# Tuning a nanobody against a bacterial dehydratase

The target was the 3-hydroxyacyl-ACP dehydratase of Myroides odoratus, an enzyme of bacterial fatty acid synthesis. The site lay mostly on strands and had two main stretches: one around Glu25, Ser27, Lys28 and His30, and another around Lys108, Lys110 and Ile112, beside Lys122 and Glu124. Every structure and binding outcome here was computed, and none was measured.

Target sequence: MNNSFYILDYIPHCYPYRFIDSISEISKSHVIGKCFLSSESFFYKGHFPQSPITPGYIITEIMAQIGVLALGIYLNKENIQKINAAFLTSTNVKFFNISYPNDTITVKSKLIYYKLNTIKCKIEAYNQHELLLCKGVLTGKIK

Starting nanobody: QVQLVESGGGLVQPGRSLRLSCAASGYTLSDDVVAWYRQAPGKQRELVASIGNEDIIDYADSVKGRFTISRDNGKNTVYLQMNSLKPEDTAVYYCNVIFPTYWGQGTQVTVSS

Predicted structure:
């Protein structure tokens, strides 16, 4: 499979809202990538100050950036330009276990379809111990 | 109990062909993402080919035009047709489902004069 480093250059998100560190595998039908959640991340200051845990919507955002956006960029590689915007349009997810500061999140995503700028994926997120954190279906638009 | 069983490996001369099979039991492969990987001695495992929903297919650059992945849902089996084999294709070939994660035991392909 192809070198995935170019995909990271086309991800429009920046610190402090960039949640993709690496892509370990990618094809037209799937992506596997990782994100490290430093204990210094901004959301731990409020969620929760005396007992920090990763917000479920941060896990969902990681799934979107790795599982939807990175795959969408790969699928557009013949016509790729810097992505100006990517929008979630639907999320249907279930949470199974809590994520903690300094977790490394692994996201695995399978393409359901990509049509008319709309990309739909079945996605699962795991911690560094392969414990299932979240799974579901995310849909987005990529411009 | 989920099992993926690869078969069809062997010793062949350069330029010849082999067809690998991955048969599943306890798990349905249709509409799922199934991939072939290979690992040569002393090297990292690499993704060779994948077939996904609606038979979307992708190949590593090193095998494009020579290898063809296909799926027979009636037999719950995925194939890898390997044409124009080269010595650098020598490896153990593995079948995989990415999640839930299942691996086969592998089948040896050796391309040698």
């Amino acid at each position: 499979m192809n070198n995935s480093f170019y995909i990271l250059d086309y991800i429009p998100h920046c610190y402090p809202y960039r949640f993709i560190d690496s892509i370990s595998e990618i094809s037209k039908s799937h992506v596997i990538g990782k994100c490290f959640l430093s204990s210094e991340s901004f959301f731990y200051k409020g969620h929760f100050p005396q007992s920090p845990i990763t917000p479920g919507y941060i896990i969902t955002e990681i799934m979107a950036q790795i599982g939807v956006l990175a795959l969408g960029i790969y699928l557009n590689k013949e016509n790729i330009q810097k992505i100006n915007a990517a929008f979630l349009t639907s999320t249907n997810v279930k949470f199974f276990n809590i994520s903690y500061p300094n977790d490394t999140i692994t996201v695995k995503s399978k393409l359901i379809y990509y049509k008319l700028n709309t990309i739909k994926c079945k996605i699962e997120a795991y911690n560094q111990h392969e414990l299932l954190l979240c799974k579901g279906v995310l849909t987005g638009k990529i411009k | 109990q989920v099992q993926l069983v690869e078969s069809g490996g062997g010793l062949v001369q350069p330029g010849r062909s082999l067809r690998l099979s991955c048969a599943a039991s306890g798990y349905t492969l249709s509409d799922d993402v199934v991939a072939w990987y290979r690992q040569a001695p002393g090297k990292q495992r690499e993704l060779v080919a994948s077939i996904g929903n609606e038979d979307i297919i992708d190949y590593a650059d090193s095998v494009k035009g020579r290898f063809t992945i296909s799926r027979d849902n009636g037999k719950n089996t995925v194939y890898l047709q390997m044409n124009s084999l080269k010595p650098e294709d020598t490896a153990v070939y593995y079948c995989n489902v990415i999640f839930p994660t299942y691996w086969g035991q592998g089948t040896q392909v050796t391309v040698s004069s």

Residues are numbered sequentially along each chain, without an antibody numbering scheme. At the start, the nanobody's CDR2 loop lay against target Ser27 to Ser29, while CDR1 and CDR3 met around target Lys110.

## The edges of the interface

The first trial, Asp31→Asn/Ile56→Asn, was predicted to diminish binding. Binder position 31 had no steady contact with either side chain. Binder Ile56 had rested against target Lys28 and made a backbone hydrogen bond to Ser29, whereas asparagine only grazed these residues and Leu111. A lysine has a long hydrocarbon stem, so losing a nonpolar partner for it may have been the cost, though the two mutations were not separated.

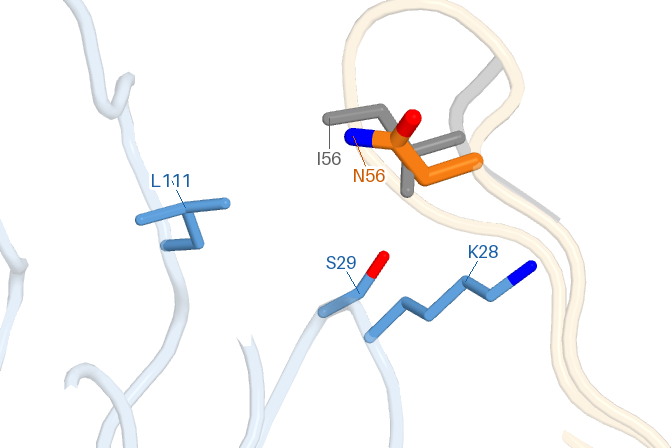
Ile56→Asn beside target Lys28, Ser29 and Leu111, with the old side chain in gray, the new one in orange and target residues in blue. The close-ups each come from a single predicted structure, whose polar contacts are dashed; the text follows the consensus of the predictions, so the two can differ.

With Pro100→Leu, computed binding went up, and the mutation was carried forward. The proline had made no lasting contact, and leucine merely brushed target Lys108. Its neighbors changed more: binder Ile98 reached target Ile32 and binder Thr101 reached target Glu130, while CDR3 gave up hydrogen bonds to target Lys108 and Lys110. Removing proline's rigid ring may have let the loop settle differently.

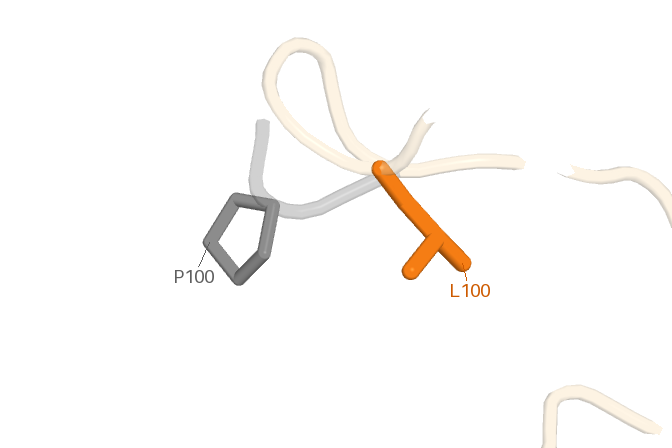
Pro100→Leu, with no target residue near enough to be drawn.

## CDR3 and CDR2 along the strands

Ile98→Val/Phe99→Trp was expected to be a weaker binder than the best design so far. Binder Ile98 had touched target His30, Ile32 and Lys110, with a backbone hydrogen bond to Lys108, and the shorter valine kept only His30. Tryptophan retained all of the phenylalanine's partners and added target Ser109. The lost contacts made position 98 the likelier culprit.

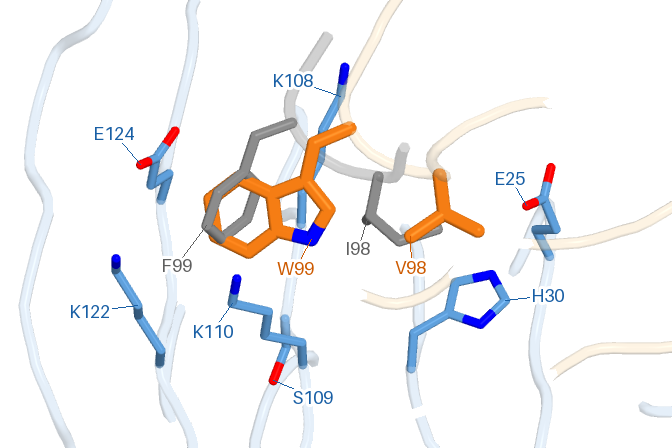
Ile98→Val/Phe99→Trp among target Glu25, His30, Lys108, Lys110, Lys122 and Glu124.

Asn53→Met/Ile57→Thr was predicted to boost binding, and both mutations were kept. Binder Asn53 had hydrogen-bonded to the backbone of target Ile112, and methionine lay against that residue instead, a natural pairing of nonpolar side chains. Binder position 57 only skimmed target Lys28 before and after, while binder Glu54 gained a salt bridge to target Lys115. Neither mutation could be credited alone.

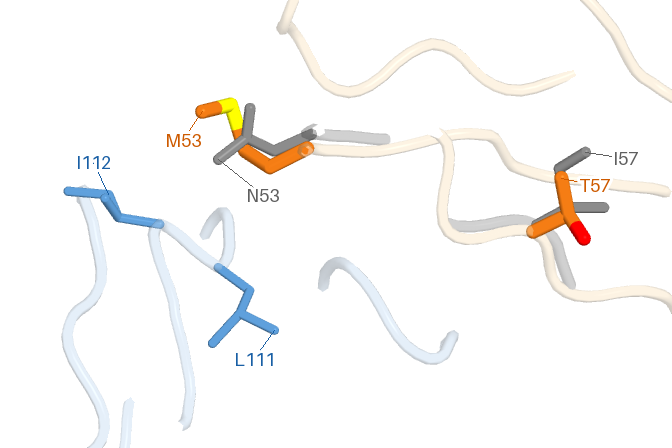
Asn53→Met/Ile57→Thr, shown with target Leu111 and Ile112.

Ile98→Leu was predicted to be tolerated, with no real gain, so isoleucine stayed. Leucine kept the contacts with target His30, Ile32 and Lys110 and added packing and a backbone hydrogen bond at Lys108. However, the salt bridges from binder Asp32 and Glu54 disappeared. The gains and losses may have canceled out.

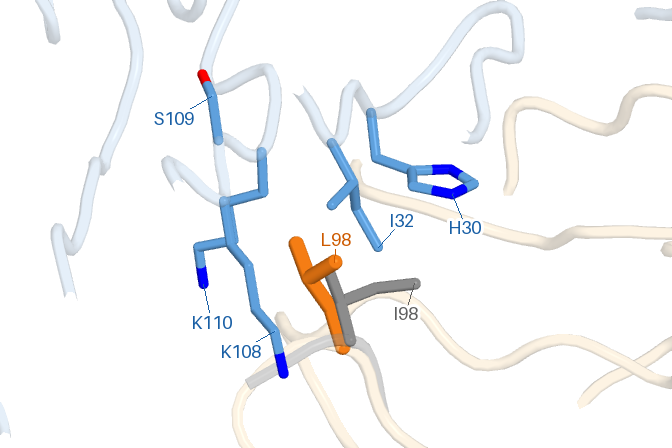
Ile98→Leu next to target His30, Ile32 and Lys108 to Lys110.

## Around target Lys110

Asp32→Glu/Phe99→Trp was predicted to bind more tightly and became the best design so far. Glutamate preserved the salt bridge to target Lys110 with a longer reach, and binder Asp31 gained a backbone hydrogen bond to the same lysine. Tryptophan covered target Lys108, Lys110, Lys122 and Glu124, much as phenylalanine had. A broad aromatic ring suits a bed of long side-chain stems, but the contacts did not reveal which mutation helped. Tryptophan's presence here did strengthen the suspicion against the earlier valine at binder position 98.

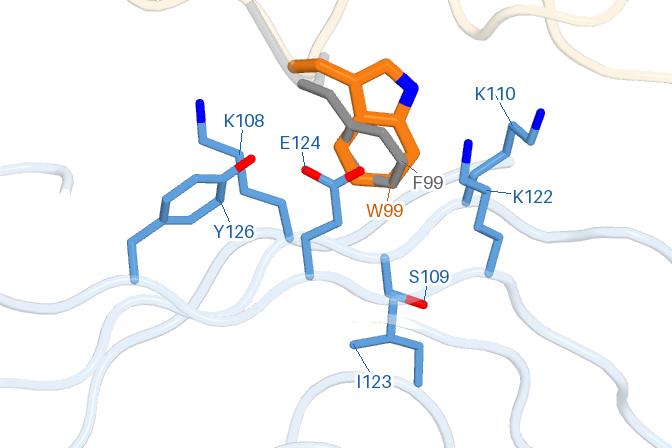
Phe99→Trp against target Lys108, Lys110, Lys122, Glu124 and Tyr126.

Computed binding fell sharply with Val33→Pro/Tyr59→Thr. Binder Val33 had sat against target Ser29, His30 and Lys110. Proline lost Ser29, and binder Ile98 came away from target Lys110. Binder position 59 hardly reached target Met1 in either form. Proline may have distorted the CDR1 backbone, although removing the tyrosine could also have mattered.

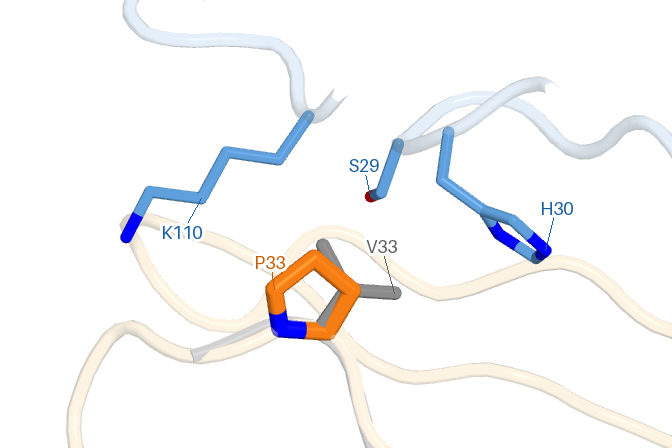
Val33→Pro with target Ser29, His30 and Lys110.

## From target Ser27 across to Lys110

Ser50→Leu/Ile56→Leu was predicted to be very damaging. Binder Ser50 had hydrogen-bonded to target Ser27. Leucine replaced that bond with packing against target Met1, Ser27 and His30, and binder Asp58 lost its hydrogen bond to target Tyr74. Binder position 56 stayed on target Lys28. The extra bulk at position 50 may have crowded a spot better suited to a small polar group.

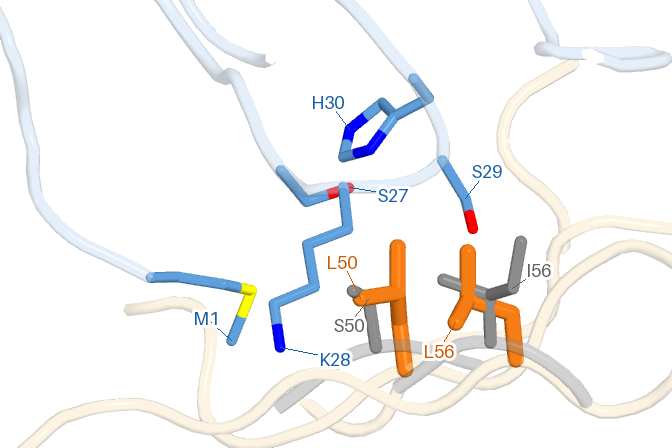
Ser50→Leu/Ile56→Leu near target Met1 and Ser27 to His30.

Glu32→Met/Ile56→Leu was expected to be a much weaker binder. Uncharged methionine could not form the salt bridge and made only glancing contact with target Lys110, while leucine again held on to target Lys28. Binder Met53 also left target Ile112, and binder Ile98 lost its hold on target Lys108 and Lys110. The charge pair may therefore have helped seat the surrounding loops.

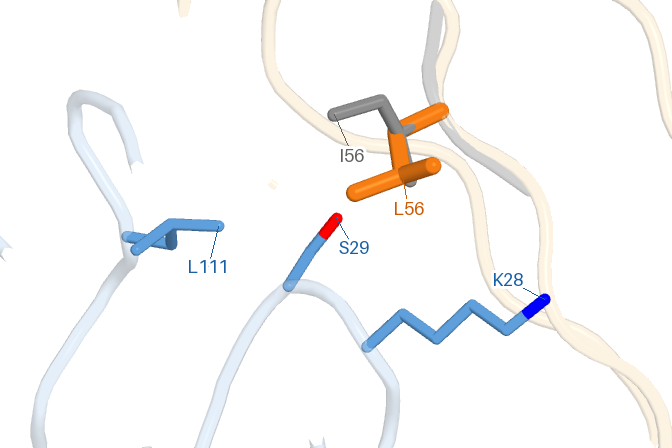
Ile56→Leu alongside target Lys28, Ser29 and Leu111.

For Gly52→Ser/Ile98→Gly, computed binding dropped steeply. Binder Gly52 had just brushed target Ser29, and binder Ile98 had leaned on target His30 and Lys110. The variant could not be placed reliably on the target, so its contacts were unknown. Glycine at 98 removed a nonpolar side chain and probably loosened CDR3, but serine at 52 might also have been a poor fit.

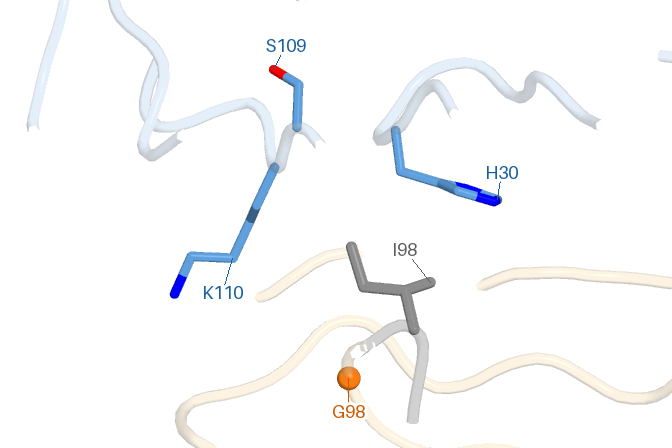
Ile98→Gly laid onto the earlier design's pose, with target His30, Ser109 and Lys110.

Ser50→Asn/Leu100→Ala was predicted to bind far more weakly. Asparagine kept the hydrogen bond to target Ser27 and added one to His30. Alanine lost the leucine's faint contact with target Lys108, and binder Ile98 lost its backbone hydrogen bond there. An added hydrogen bond did not guarantee a better prediction.

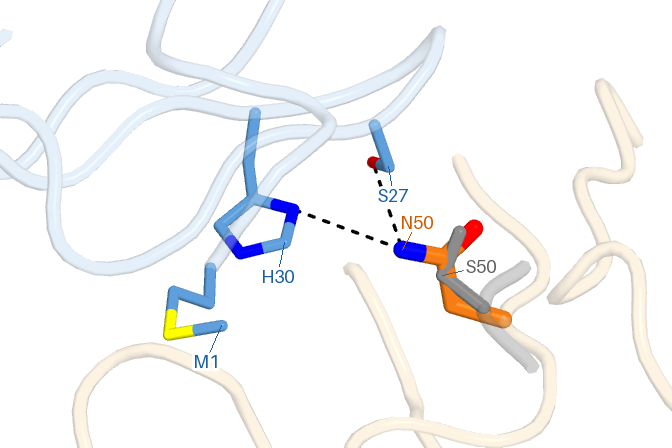
Ser50→Asn facing target Met1, Ser27 and His30.

Ser50→Asn/Leu100→Ser was also predicted to diminish binding greatly. Asparagine bonded to the same two target residues, and serine at 100 found no steady partner. Binder Ile98 slipped from target Lys108 and Lys110, and binder Val33 from target His30. Both this trial and the previous one enlarged position 50 and shrank position 100, so either change, or both, could have been responsible.

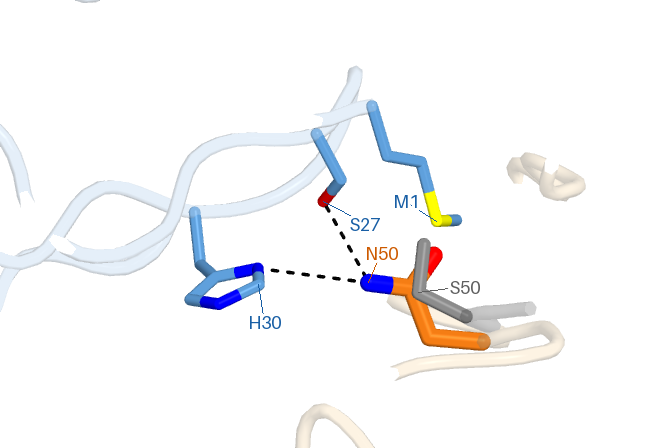
Ser50→Asn with target Met1, Ser27 and His30 around it.

## Binder positions 99 and 56

Trp99→Lys sent computed binding far down. The tryptophan had spanned target Lys108, Lys110, Lys122 and Glu124, and the variant had no dependable modeled position on the target. The mutation removed a flat aromatic surface and introduced a positive charge where three target lysines clustered, so lost packing and repulsion were both plausible causes.

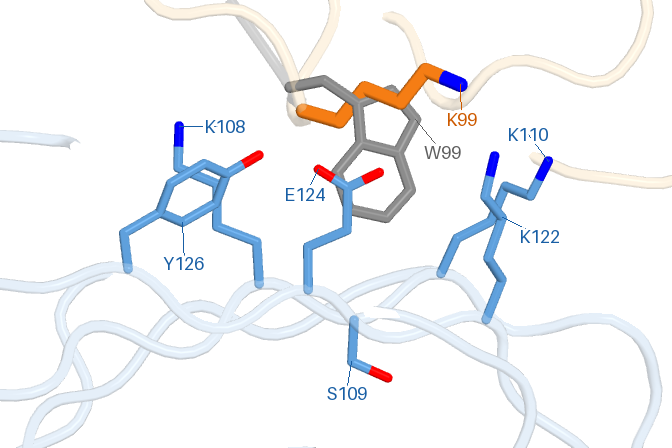
Trp99→Lys laid onto the earlier design's pose, near target Lys108, Lys110, Lys122, Glu124 and Tyr126.

Ile56→Leu on its own left computed binding about the same and was not adopted. Both side chains rested on target Lys28, which apparently accepted either nonpolar shape. This clarified the two earlier pairs containing the mutation: their large predicted losses most likely came from Ser50→Leu and Glu32→Met.

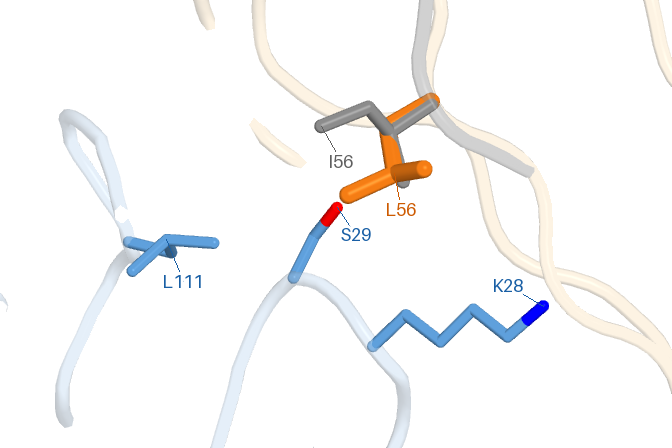
Ile56→Leu beside target Lys28, Ser29 and Leu111.

## CDR1 and the contact with target Ile112

Asp31→Gln was predicted to be neutral, and aspartate remained. Both residues hydrogen-bonded to target Lys110 through the backbone, which would explain why the side chain and its charge mattered little. Binder Met53 picked up a contact with the same lysine, to no evident benefit.

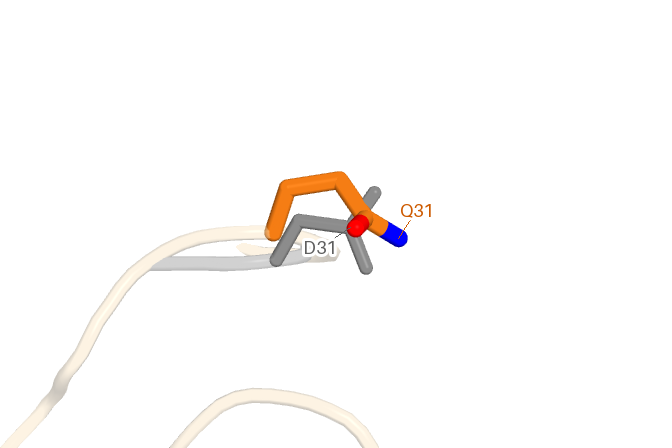
Asp31→Gln, with no target residue close enough to appear.

Val33→Leu/Met53→Asn was expected to be a far weaker binder. Leucine touched target Ser29, His30 and Lys110, just as valine had. Asparagine gave up packing on target Ile112 and restored the original hydrogen bond to its backbone, while binder Ile98 shifted from target Lys110 toward Ile32 and Lys108. Crowding at position 33 or the loss of methionine could have contributed, but the contacts did not fully explain so large a drop.

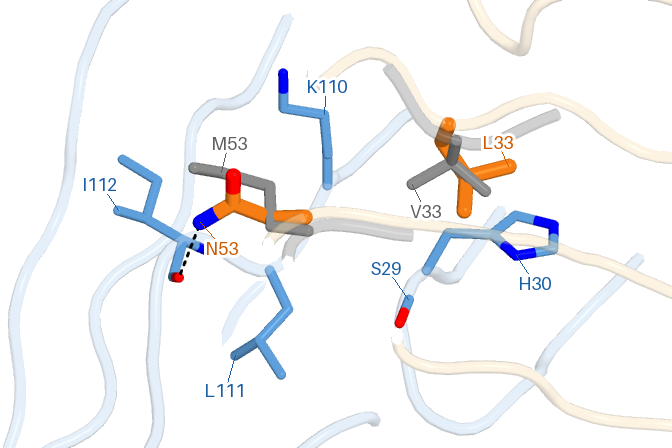
Val33→Leu/Met53→Asn with target Ser29, His30 and Lys110 to Ile112.

## What this target wants from a binder

The best design overall carried Asp32→Glu/Asn53→Met/Ile57→Thr/Phe99→Trp/Pro100→Leu. It was predicted to bind far more tightly than the starting nanobody, with a confidently modeled interface.

Final nanobody: QVQLVESGGGLVQPGRSLRLSCAASGYTLSDEVVAWYRQAPGKQRELVASIGMEDITDYADSVKGRFTISRDNGKNTVYLQMNSLKPEDTAVYYCNVIWLTYWGQGTQVTVSS

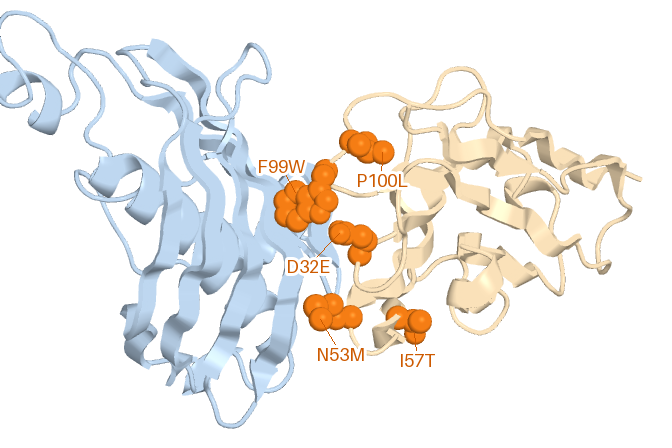
The whole final complex, with the target in pale blue, the binder in pale orange and side chains that differ from the start as orange spheres.

The predictions favored a binder built around target Lys110. That meant an acidic side chain at binder position 32 to pair with its charge, an aromatic ring at 99 across the lysine cluster, and isoleucine or leucine at 98 against target His30 and Lys110. Leucine was favored over proline at binder position 100 despite little direct contact.

Elsewhere, the favored design had nonpolar residues at binder position 56, where isoleucine or leucine suited target Lys28, and at 53, where methionine met target Ile112. It kept a compact valine at 33 and a small serine at 50, although the evidence for 33, 50 and 53 came only from paired mutations. Binder Tyr37 and Asp58 hydrogen-bonded to target Glu25 and to Lys28 and Tyr74, respectively, but were never varied.

The predictions argued most directly against lysine at binder position 99, followed by losing the charge at 32 or putting leucine at 50. More tentatively, they disfavored shrinking 98 or 100, asparagine at 50 or 56, and proline or leucine at 33.